The surface covered by this binder was a largely helical face of a Ferritin/DPS domain-containing protein from Secundilactobacillus collinoides, where small and nonpolar residues lay among glutamines and charged side chains. All structures and binding outcomes here were computational predictions, and none came from an assay.

The target had this sequence: MSKSKQEVVGMLQAYVTAVTANAINHQFQAQVFGNQGFRKLQKKYDRHATEELDFVTKAIDRMLDLGGDVKQEAAPEQPVITDFLTYLKADADKQTAGMQVLEQQVNHDNFDVTTYDLLKDYYIDEDEDLNWDLQTLDLIDQIGIQNYLTKQL

The starting design was a 70-residue minibinder: GEKLSKEELLARLKELKKQAEATDDVAEAKRIEDEVYRLLKANPFFLTAAYITSAMDVLIRANRVIKTNG

Predicted structure:
């Protein structure tokens, strides 16, 4: 049996809180990289943040449809990392762990079909972003960070 | 099987993080990951942002051991 509506609302609230914080951090990172002149990196992380906030919007709508309340909870401070390579490694590690957690939680034992589909779509989006991180790290290994950053202007 | 309070769950994850920080052994790191997965599956009702963050911290540490030494 799926979890109760209130249990599902609580679980969605956790993701709303965590993903909102991640989205805002991505917006901060986008501005930092844009200030450094790397407009392609700015666009990449602004788009990622937009996708995360779109998920948050959908998750809130689902919480309300289930009859739940929504909270704006405090989240721990996240670092802003000015060195792109250092940031990319940290973000890849974080996204890998986040997907590992999500994979253990997103199943039909926990969620009705509608909620499952929402979380599955989020998982797919995050998988694409992780693949980009890993491919970018591999590319930097091949051509060097300076050559890579020249292409990000 | 043991039921865990929200606080007991977070304490367990904090202990697993210390274990992951203390080891370079791939087999131990994989055991730690399996324990995190077991805790996540067994305790879905207590999902919070703090719980997600704590589980992620353990996995990040264990993944680094596996990547570096595996």
């Amino acid at each position: 049996m799926s979890k109760s509506k209130q249990e599902v609302v609580g679980m969605l609230q956790a993701y709303v809180t965590a993903v909102t914080a991640n989205a805002i951090n991505h917006q901060f990172q986008a501005q930092v990289f844009g200030n450094q002149g790397f407009r392609k990196l700015q666009k990449k992380y602004d788009r990622h943040a937009t996708e995360e906030l779109d998920f948050v919007t959908k998750a809130i709508d689902r919480m309300l449809d289930l009859g739940g309340d929504v909270k704006q909870e405090a989240a721990p401070e996240q670092p802003v990392i000015t060195d792109f390579l250092t940031y990319l490694k940290a973000d890849a590690d974080k996204q890998t762990a986040g997907m590992q957690v999500l994979e253990q939680q997103v199943n039909h034992d926990n969620f009705d079909v509608t909620t499952y589909d929402l979380l599955k779509d989020y998982y797919i989006d995050e998988d694409e972003d992780l693949n980009w991180d890993l491919q970018t790290l591999d590319l930097i290994d091949q051509i060097g960070i300076q050559n890579y950053l020249t292409k990000q202007l | 099987g043991e039921k865990l309070s929200k606080e007991e769950l977070l304490a367990r994850l904090k202990e697993l993080k210390k274990q992951a920080e203390a080891t370079d052994d791939v087999a131990e790191a994989k055991r730690i990951e399996d324990e995190v997965y077991r805790l996540l599956k067994a305790n879905p009702f207590f999902l919070t942002a703090a719980y997600i963050t704590s589980a992620m911290d353990v996995l990040i540490r264990a993944n680094r051991v596996i990547k570096t030494n595996g």

The binder's second helix lay against target Gln100, Val101 and Gln104, and the following loop reached target Lys3, Glu7 and Met11. Its third helix ran from target Thr17 across to Asp93. A script chose the substitutions, making each candidate from the best design so far, which I will call the template.

The first candidate combined Leu47Met and Met56Glu, and it scored above the starting design. In the binder's loop, leucine had rested on target Met11, whereas the more flexible methionine reached Tyr15 and Gln105. On the third helix, Glu56 stayed against target Ala97 and Gly98 but gave up methionine's contact with Lys94. An acid near that lysine may have been favorable, though neither substitution was tested alone. Both were carried forward.

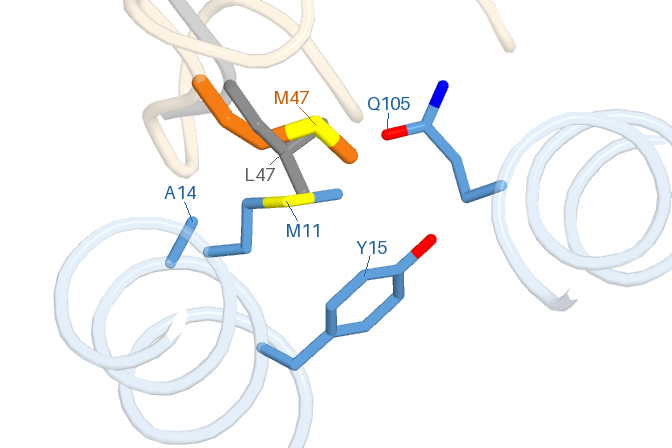
Leu47Met is shown with the old side chain in gray, the new one in orange, and target Met11, Ala14, Tyr15 and Gln105 in blue. The close-ups each come from a single predicted structure, whose polar contacts are dashed; the description keeps to bonds found in a majority of the models.

With Glu56Asp and Ile60Val, predicted binding was greatly reduced. Each substitution removed a carbon from a side chain on the third helix. Asp56 only grazed target Ala97, Gly98 and Val101, while Val60 retained target Asp93 but lost Lys94 and Ala97. The chemistry had hardly changed, so the likely problem was reach: alanine and glycine project so little that a partner must span the gap.

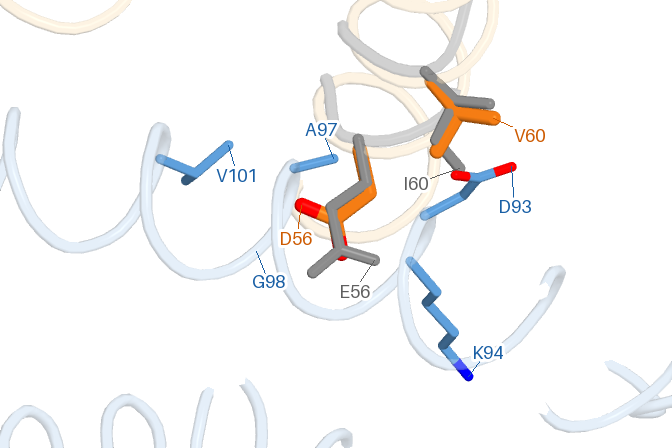
Ile60Val and Glu56Asp appear with target Asp93, Lys94, Ala97, Gly98 and Val101.

Next came Glu33Met and Tyr37Phe on the second helix, and this candidate outperformed the template in silico. Tyr37 had hydrogen-bonded to target Gln100; without the hydroxyl, the ring lay against both Gln100 and Gln104, and binder Leu59 lost touch with Gln100. Position 33 only brushed that glutamine before and after. A less polar surface may have suited the carbon stems of the glutamines. The pair entered the template.

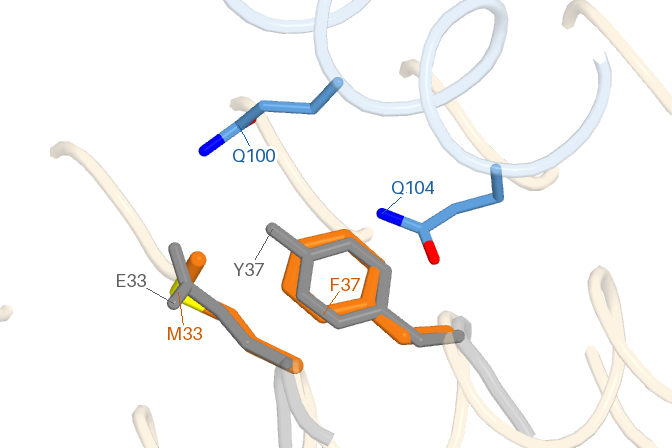
Tyr37Phe and Glu33Met are drawn beside target Gln100 and Gln104.

Ala49Gln with Leu59Tyr scored far below the template. Both larger side chains on the third helix touched more of the target, Gln49 adding Ala18 and Pro76, and Tyr59 adding Thr96 and Gln100. Elsewhere, however, binder Asn63 lost its hydrogen bond to target Gln100, and binder Pro44 and Ile60 parted from target Asn110 and Lys94, respectively. The extra bulk seemed to gain local contact at the expense of the wider fit.

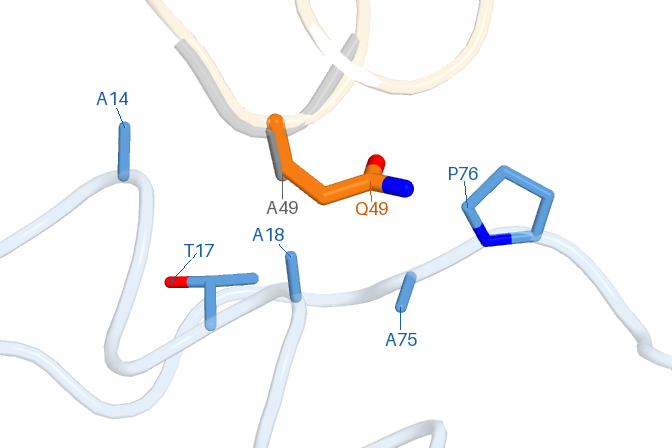
Ala49Gln is seen with target Thr17, Ala18 and Pro76.

The pairing of Met33Leu and Arg38Glu was predicted to be neutral. On the second helix, leucine skimmed target Gln100 just as methionine had, and position 38 made no lasting target contact with either charge. Both positions were probably too peripheral for these changes to matter, and the template stayed as it was.

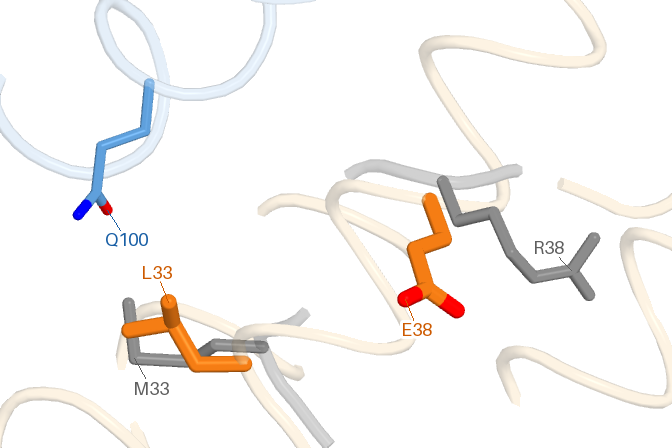
Met33Leu and Arg38Glu are shown with target Gln100.

A candidate carrying Leu40Met and Ile60Met underperformed in silico. On the second helix, Met40 kept target Val101 and Gln104 and added Gln105; on the third, Met60 kept target Asp93 and Lys94 but lost Ala97. Binder Phe45 also traded target Phe111 for Met11. Methionine preserves hydrophobicity without preserving a branched shape, and that shape may have mattered at either position.

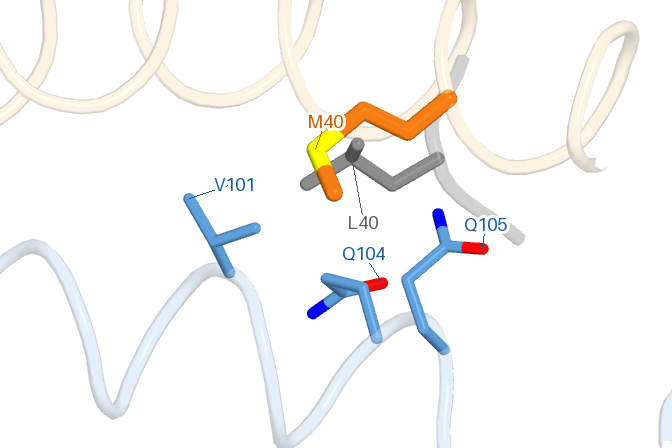
Leu40Met appears alongside target Val101, Gln104 and Gln105.

Together, Glu56Gln and Asn63Thr were expected to hurt binding. Gln56 sat against target Ala97 and Gly98 as glutamate had, only without the charge. Farther along the third helix, threonine lost asparagine's hydrogen bond to target Gln100 and found no stable partner, perhaps because its polar group did not extend as far. Binder Leu59 also left target Ala97, and a new salt bridge from binder Lys67 to target Asp93 apparently did not compensate.

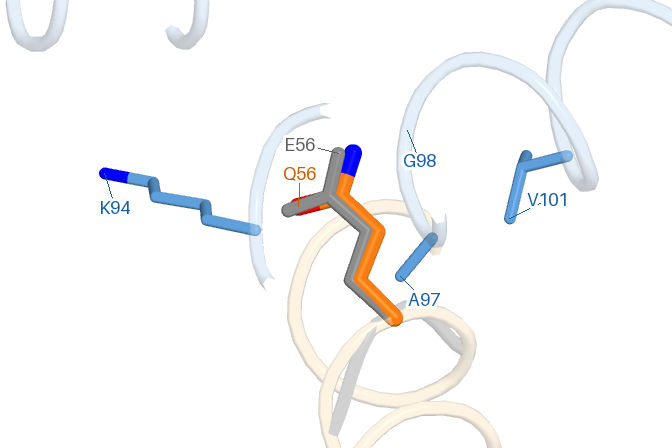
Glu56Gln is drawn with target Lys94, Ala97, Gly98 and Val101.

Predicted binding was improved by the combination of Phe46Ser and Tyr51Glu. Neither position, one in the loop and one on the third helix, held a persistent contact with the target before or after, so the contacts did not explain the gain. Replacing aromatic rings with polar groups might have acted through the binder's own conformation. This candidate became the template.

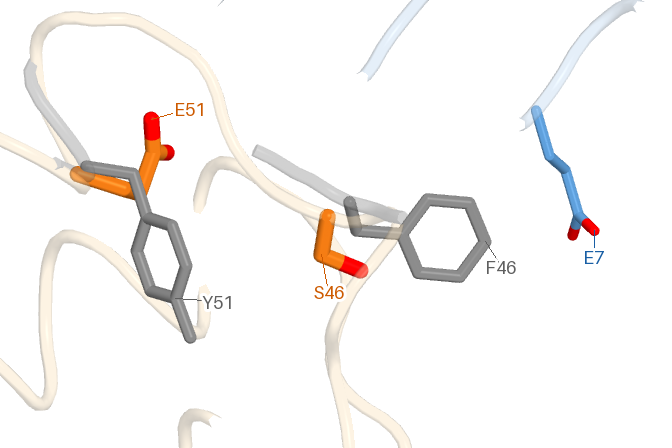
Phe46Ser and Tyr51Glu are pictured with target Glu7.

Glu56Tyr and Leu59Val gave a candidate that scored below this new template. By now Glu56 formed a salt bridge with target Lys94. Tyrosine lay against target Lys94, Gly98 and Val101 but could not pair with the charge. Val59 kept target Ala97 and added Gln100, and binder Ala55 gained target Val101. The lost salt bridge plausibly outweighed these additions, although the smaller valine could also have contributed.

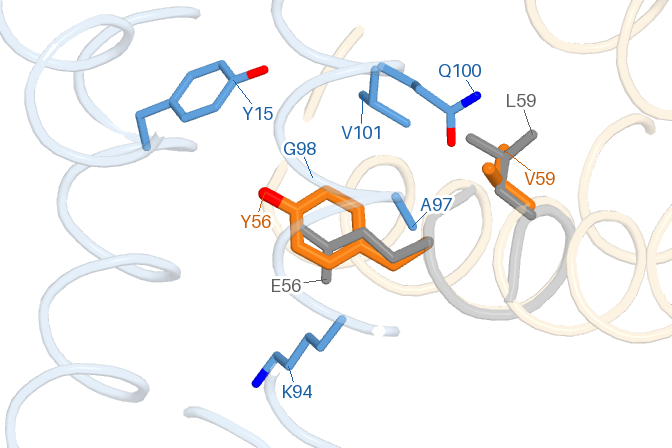
Glu56Tyr and Leu59Val appear with target Lys94, Ala97, Gly98, Gln100 and Val101.

Asn43Leu with Asn63Leu was predicted to be strongly deleterious. Position 43, in the loop, remained at the fringe of the interface. Leu63 leaned on target Thr96 and, having no polar group, could not keep the hydrogen bond to Gln100. Binder Pro44 lost target Asn110, while binder Lys67 again paired with target Asp93. As with threonine earlier, the result suggested that the amide of Asn63 was worth keeping.

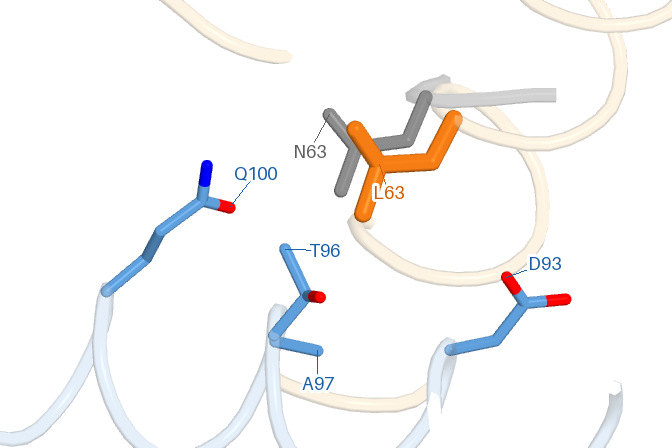
Asn63Leu is shown among target Asp93, Thr96, Ala97 and Gln100.

The candidate with Phe45Asn and Ala49Lys underperformed by a wide margin in silico. From the binder's loop, Phe45 had nestled among target Glu7, Val8, Asn110 and Phe111. Asparagine kept only Glu7, to which it hydrogen-bonded. Lys49 extended from target Thr17 to Ala18, and binder Met47 lost target Gln105. A hydrogen bond was probably poor compensation for the ring's nonpolar contacts, though the long lysine may have shared the blame.

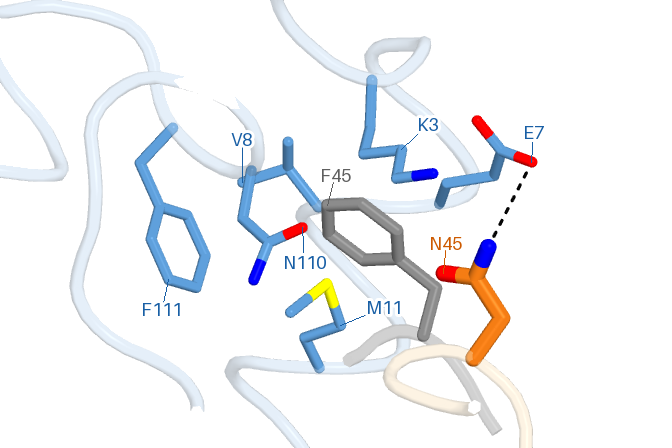
Phe45Asn is drawn beside target Glu7, Val8, Asn110 and Phe111.

At the same positions, Phe45Tyr and Ala49Tyr reduced predicted binding. Tyr45 retained target Glu7 and Asn110 and hydrogen-bonded to the backbone of the latter, yet it lost Val8 and Phe111. Satisfying the hydroxyl may have drawn the ring off its hydrophobic partners. Tyr49 spread beyond target Thr17 to Ala18, Ala75 and Pro76, again without a net benefit.

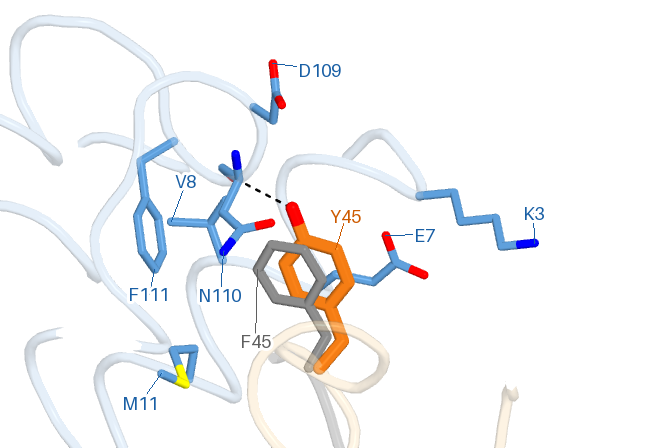
Phe45Tyr is seen with target Glu7, Val8, Asn110 and Phe111.

Pro44His and Ile52Phe together scored far below the template. In the loop, position 44 moved from target Asn110 to Gln105, while binder Met47 lost that glutamine. On the third helix, Ile52 had fitted against target Ala14, Tyr15 and Ala18; phenylalanine kept Ala14 but otherwise turned to Val101 and Gln105. Losing proline's rigidity, introducing an oversized ring, or both could have unsettled this region.

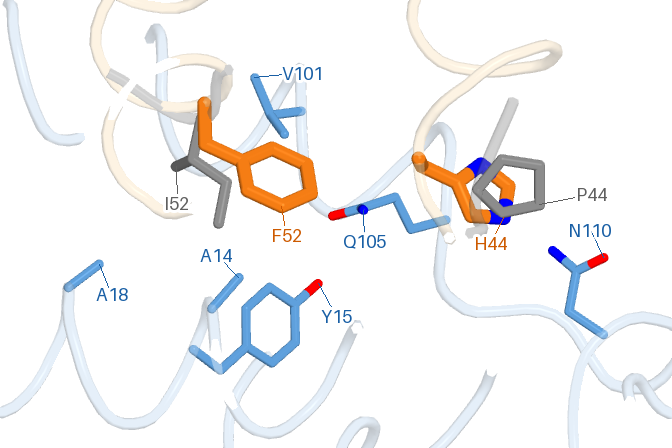
Ile52Phe and Pro44His appear with target Ala14, Tyr15, Ala18, Val101, Gln105 and Asn110.

After Leu40Ile and Lys41Arg, predicted binding was essentially unchanged. On the second helix, Ile40 preserved contact with target Val101 and Gln104 and added Gln105. Arg41 lay along target Gln104 and hydrogen-bonded to it, where lysine had scarcely reached. Such bonds compete with water, which may explain why a richer interface brought no clear gain. Neither substitution was kept.

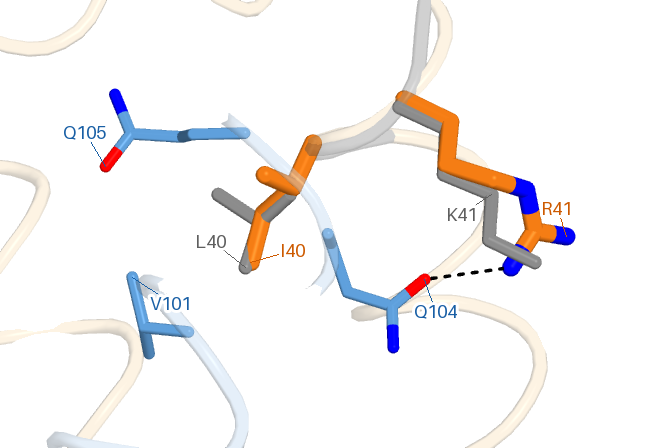
Leu40Ile and Lys41Arg are pictured with target Val101, Gln104 and Gln105.

Combining Phe45Glu with Leu59Phe was expected to hurt binding severely. Glu45 gave up target Val8, Asn110 and Phe111 and placed a negative charge close to target Glu7, which was likely repulsive. Phe59 reached past target Ala97 to Gln100 and Val101, while binder Phe37 lost Gln100. As with tyrosine, a ring at position 59 coincided with another binder residue losing that glutamine.

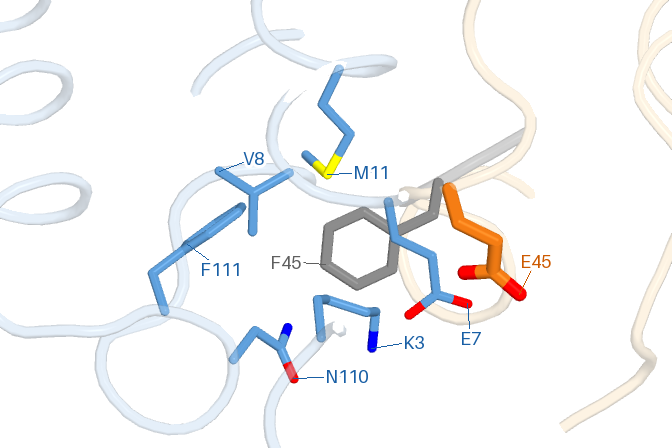
Phe45Glu is shown with target Lys3, Glu7, Val8, Asn110 and Phe111.

Met47Ser with Arg64His underperformed the template in silico. In the loop, serine replaced methionine's nonpolar contact with target Gln105 by a hydrogen bond. Near the end of the third helix, histidine, shorter than arginine and usually uncharged, lost the salt bridge to target Asp93 and made no dependable contact. Either change could have accounted for the decline.

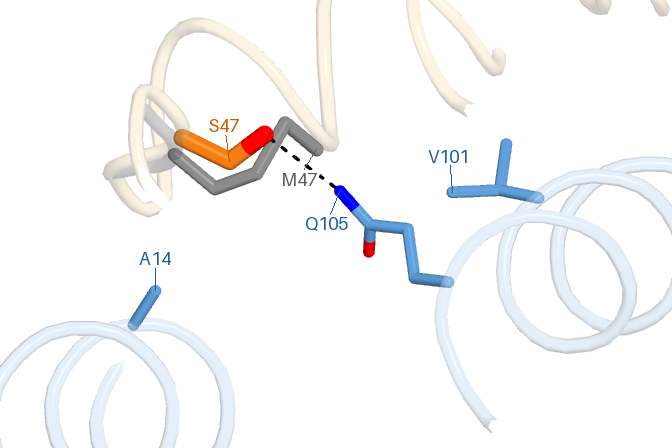
Met47Ser is drawn with target Ala14, Val101 and Gln105.

Ala49Pro and Ile52Phe were jointly predicted to be deleterious. Pro49 touched target Thr17 as alanine had, though proline also constrains a helix's backbone. Phe52 held target Ala14 and Tyr15 this time, but again exchanged Ala18 for Val101. Seeing that shift with different accompanying substitutions suggested that compact isoleucine matched this site better.

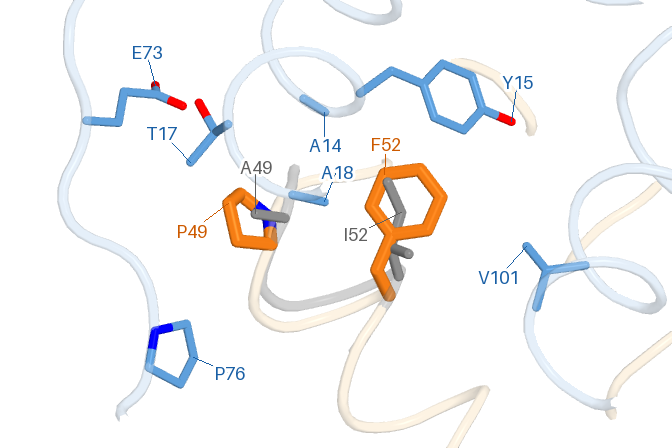
Ile52Phe and Ala49Pro appear beside target Ala14, Tyr15, Thr17, Ala18 and Val101.

The best design overall was therefore the template carrying Glu33Met, Tyr37Phe, Phe46Ser, Leu47Met, Tyr51Glu and Met56Glu. It scored far above the starting design, and its interface was predicted with confidence, although binder Lys3 lay near the like charge of target Lys3.

Its sequence was: GEKLSKEELLARLKELKKQAEATDDVAEAKRIMDEVFRLLKANPFSMTAAEITSAEDVLIRANRVIKTNG

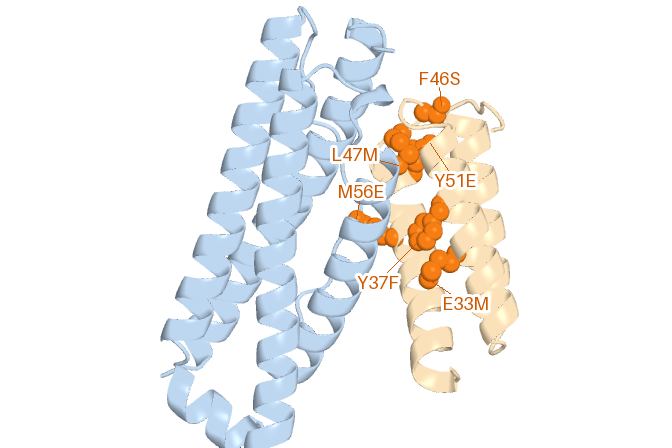
The whole final complex shows the target in pale blue, the binder in pale orange, and the side chains that differ from the start as orange spheres.

So what did this target want from a binder? Because substitutions came in pairs, the preferences at single positions remained inferences. In the binder's loop, the predictions favored phenylalanine at 45 against target Val8 and Phe111, with Pro44 beside target Asn110 and Met47 beside target Gln105. On the second helix, they favored phenylalanine at 37 across target Gln100 and Gln104, and a branched hydrophobic residue at 40 against target Val101.

Along the third helix, they favored a small alanine at 49, isoleucine at 52 against target Ala14, Tyr15 and Ala18, and Leu59 and Ile60 around target Ala97. Polar side chains with sufficient reach completed the interface: Glu56 for target Lys94, Asn63 for target Gln100, and Arg64 for target Asp93. Away from direct contact, polar residues at 46 and 51 were preferred as a pair.

The predictions disfavored candidates with polar groups at binder position 45, including an acid beside target Glu7, added bulk at 49, 52 or 59, shortened side chains at 56 and 60, or broken polar pairings at 56, 63 and 64. Touching more of this surface was not enough, and the preferred designs appeared to match it in length, shape and charge.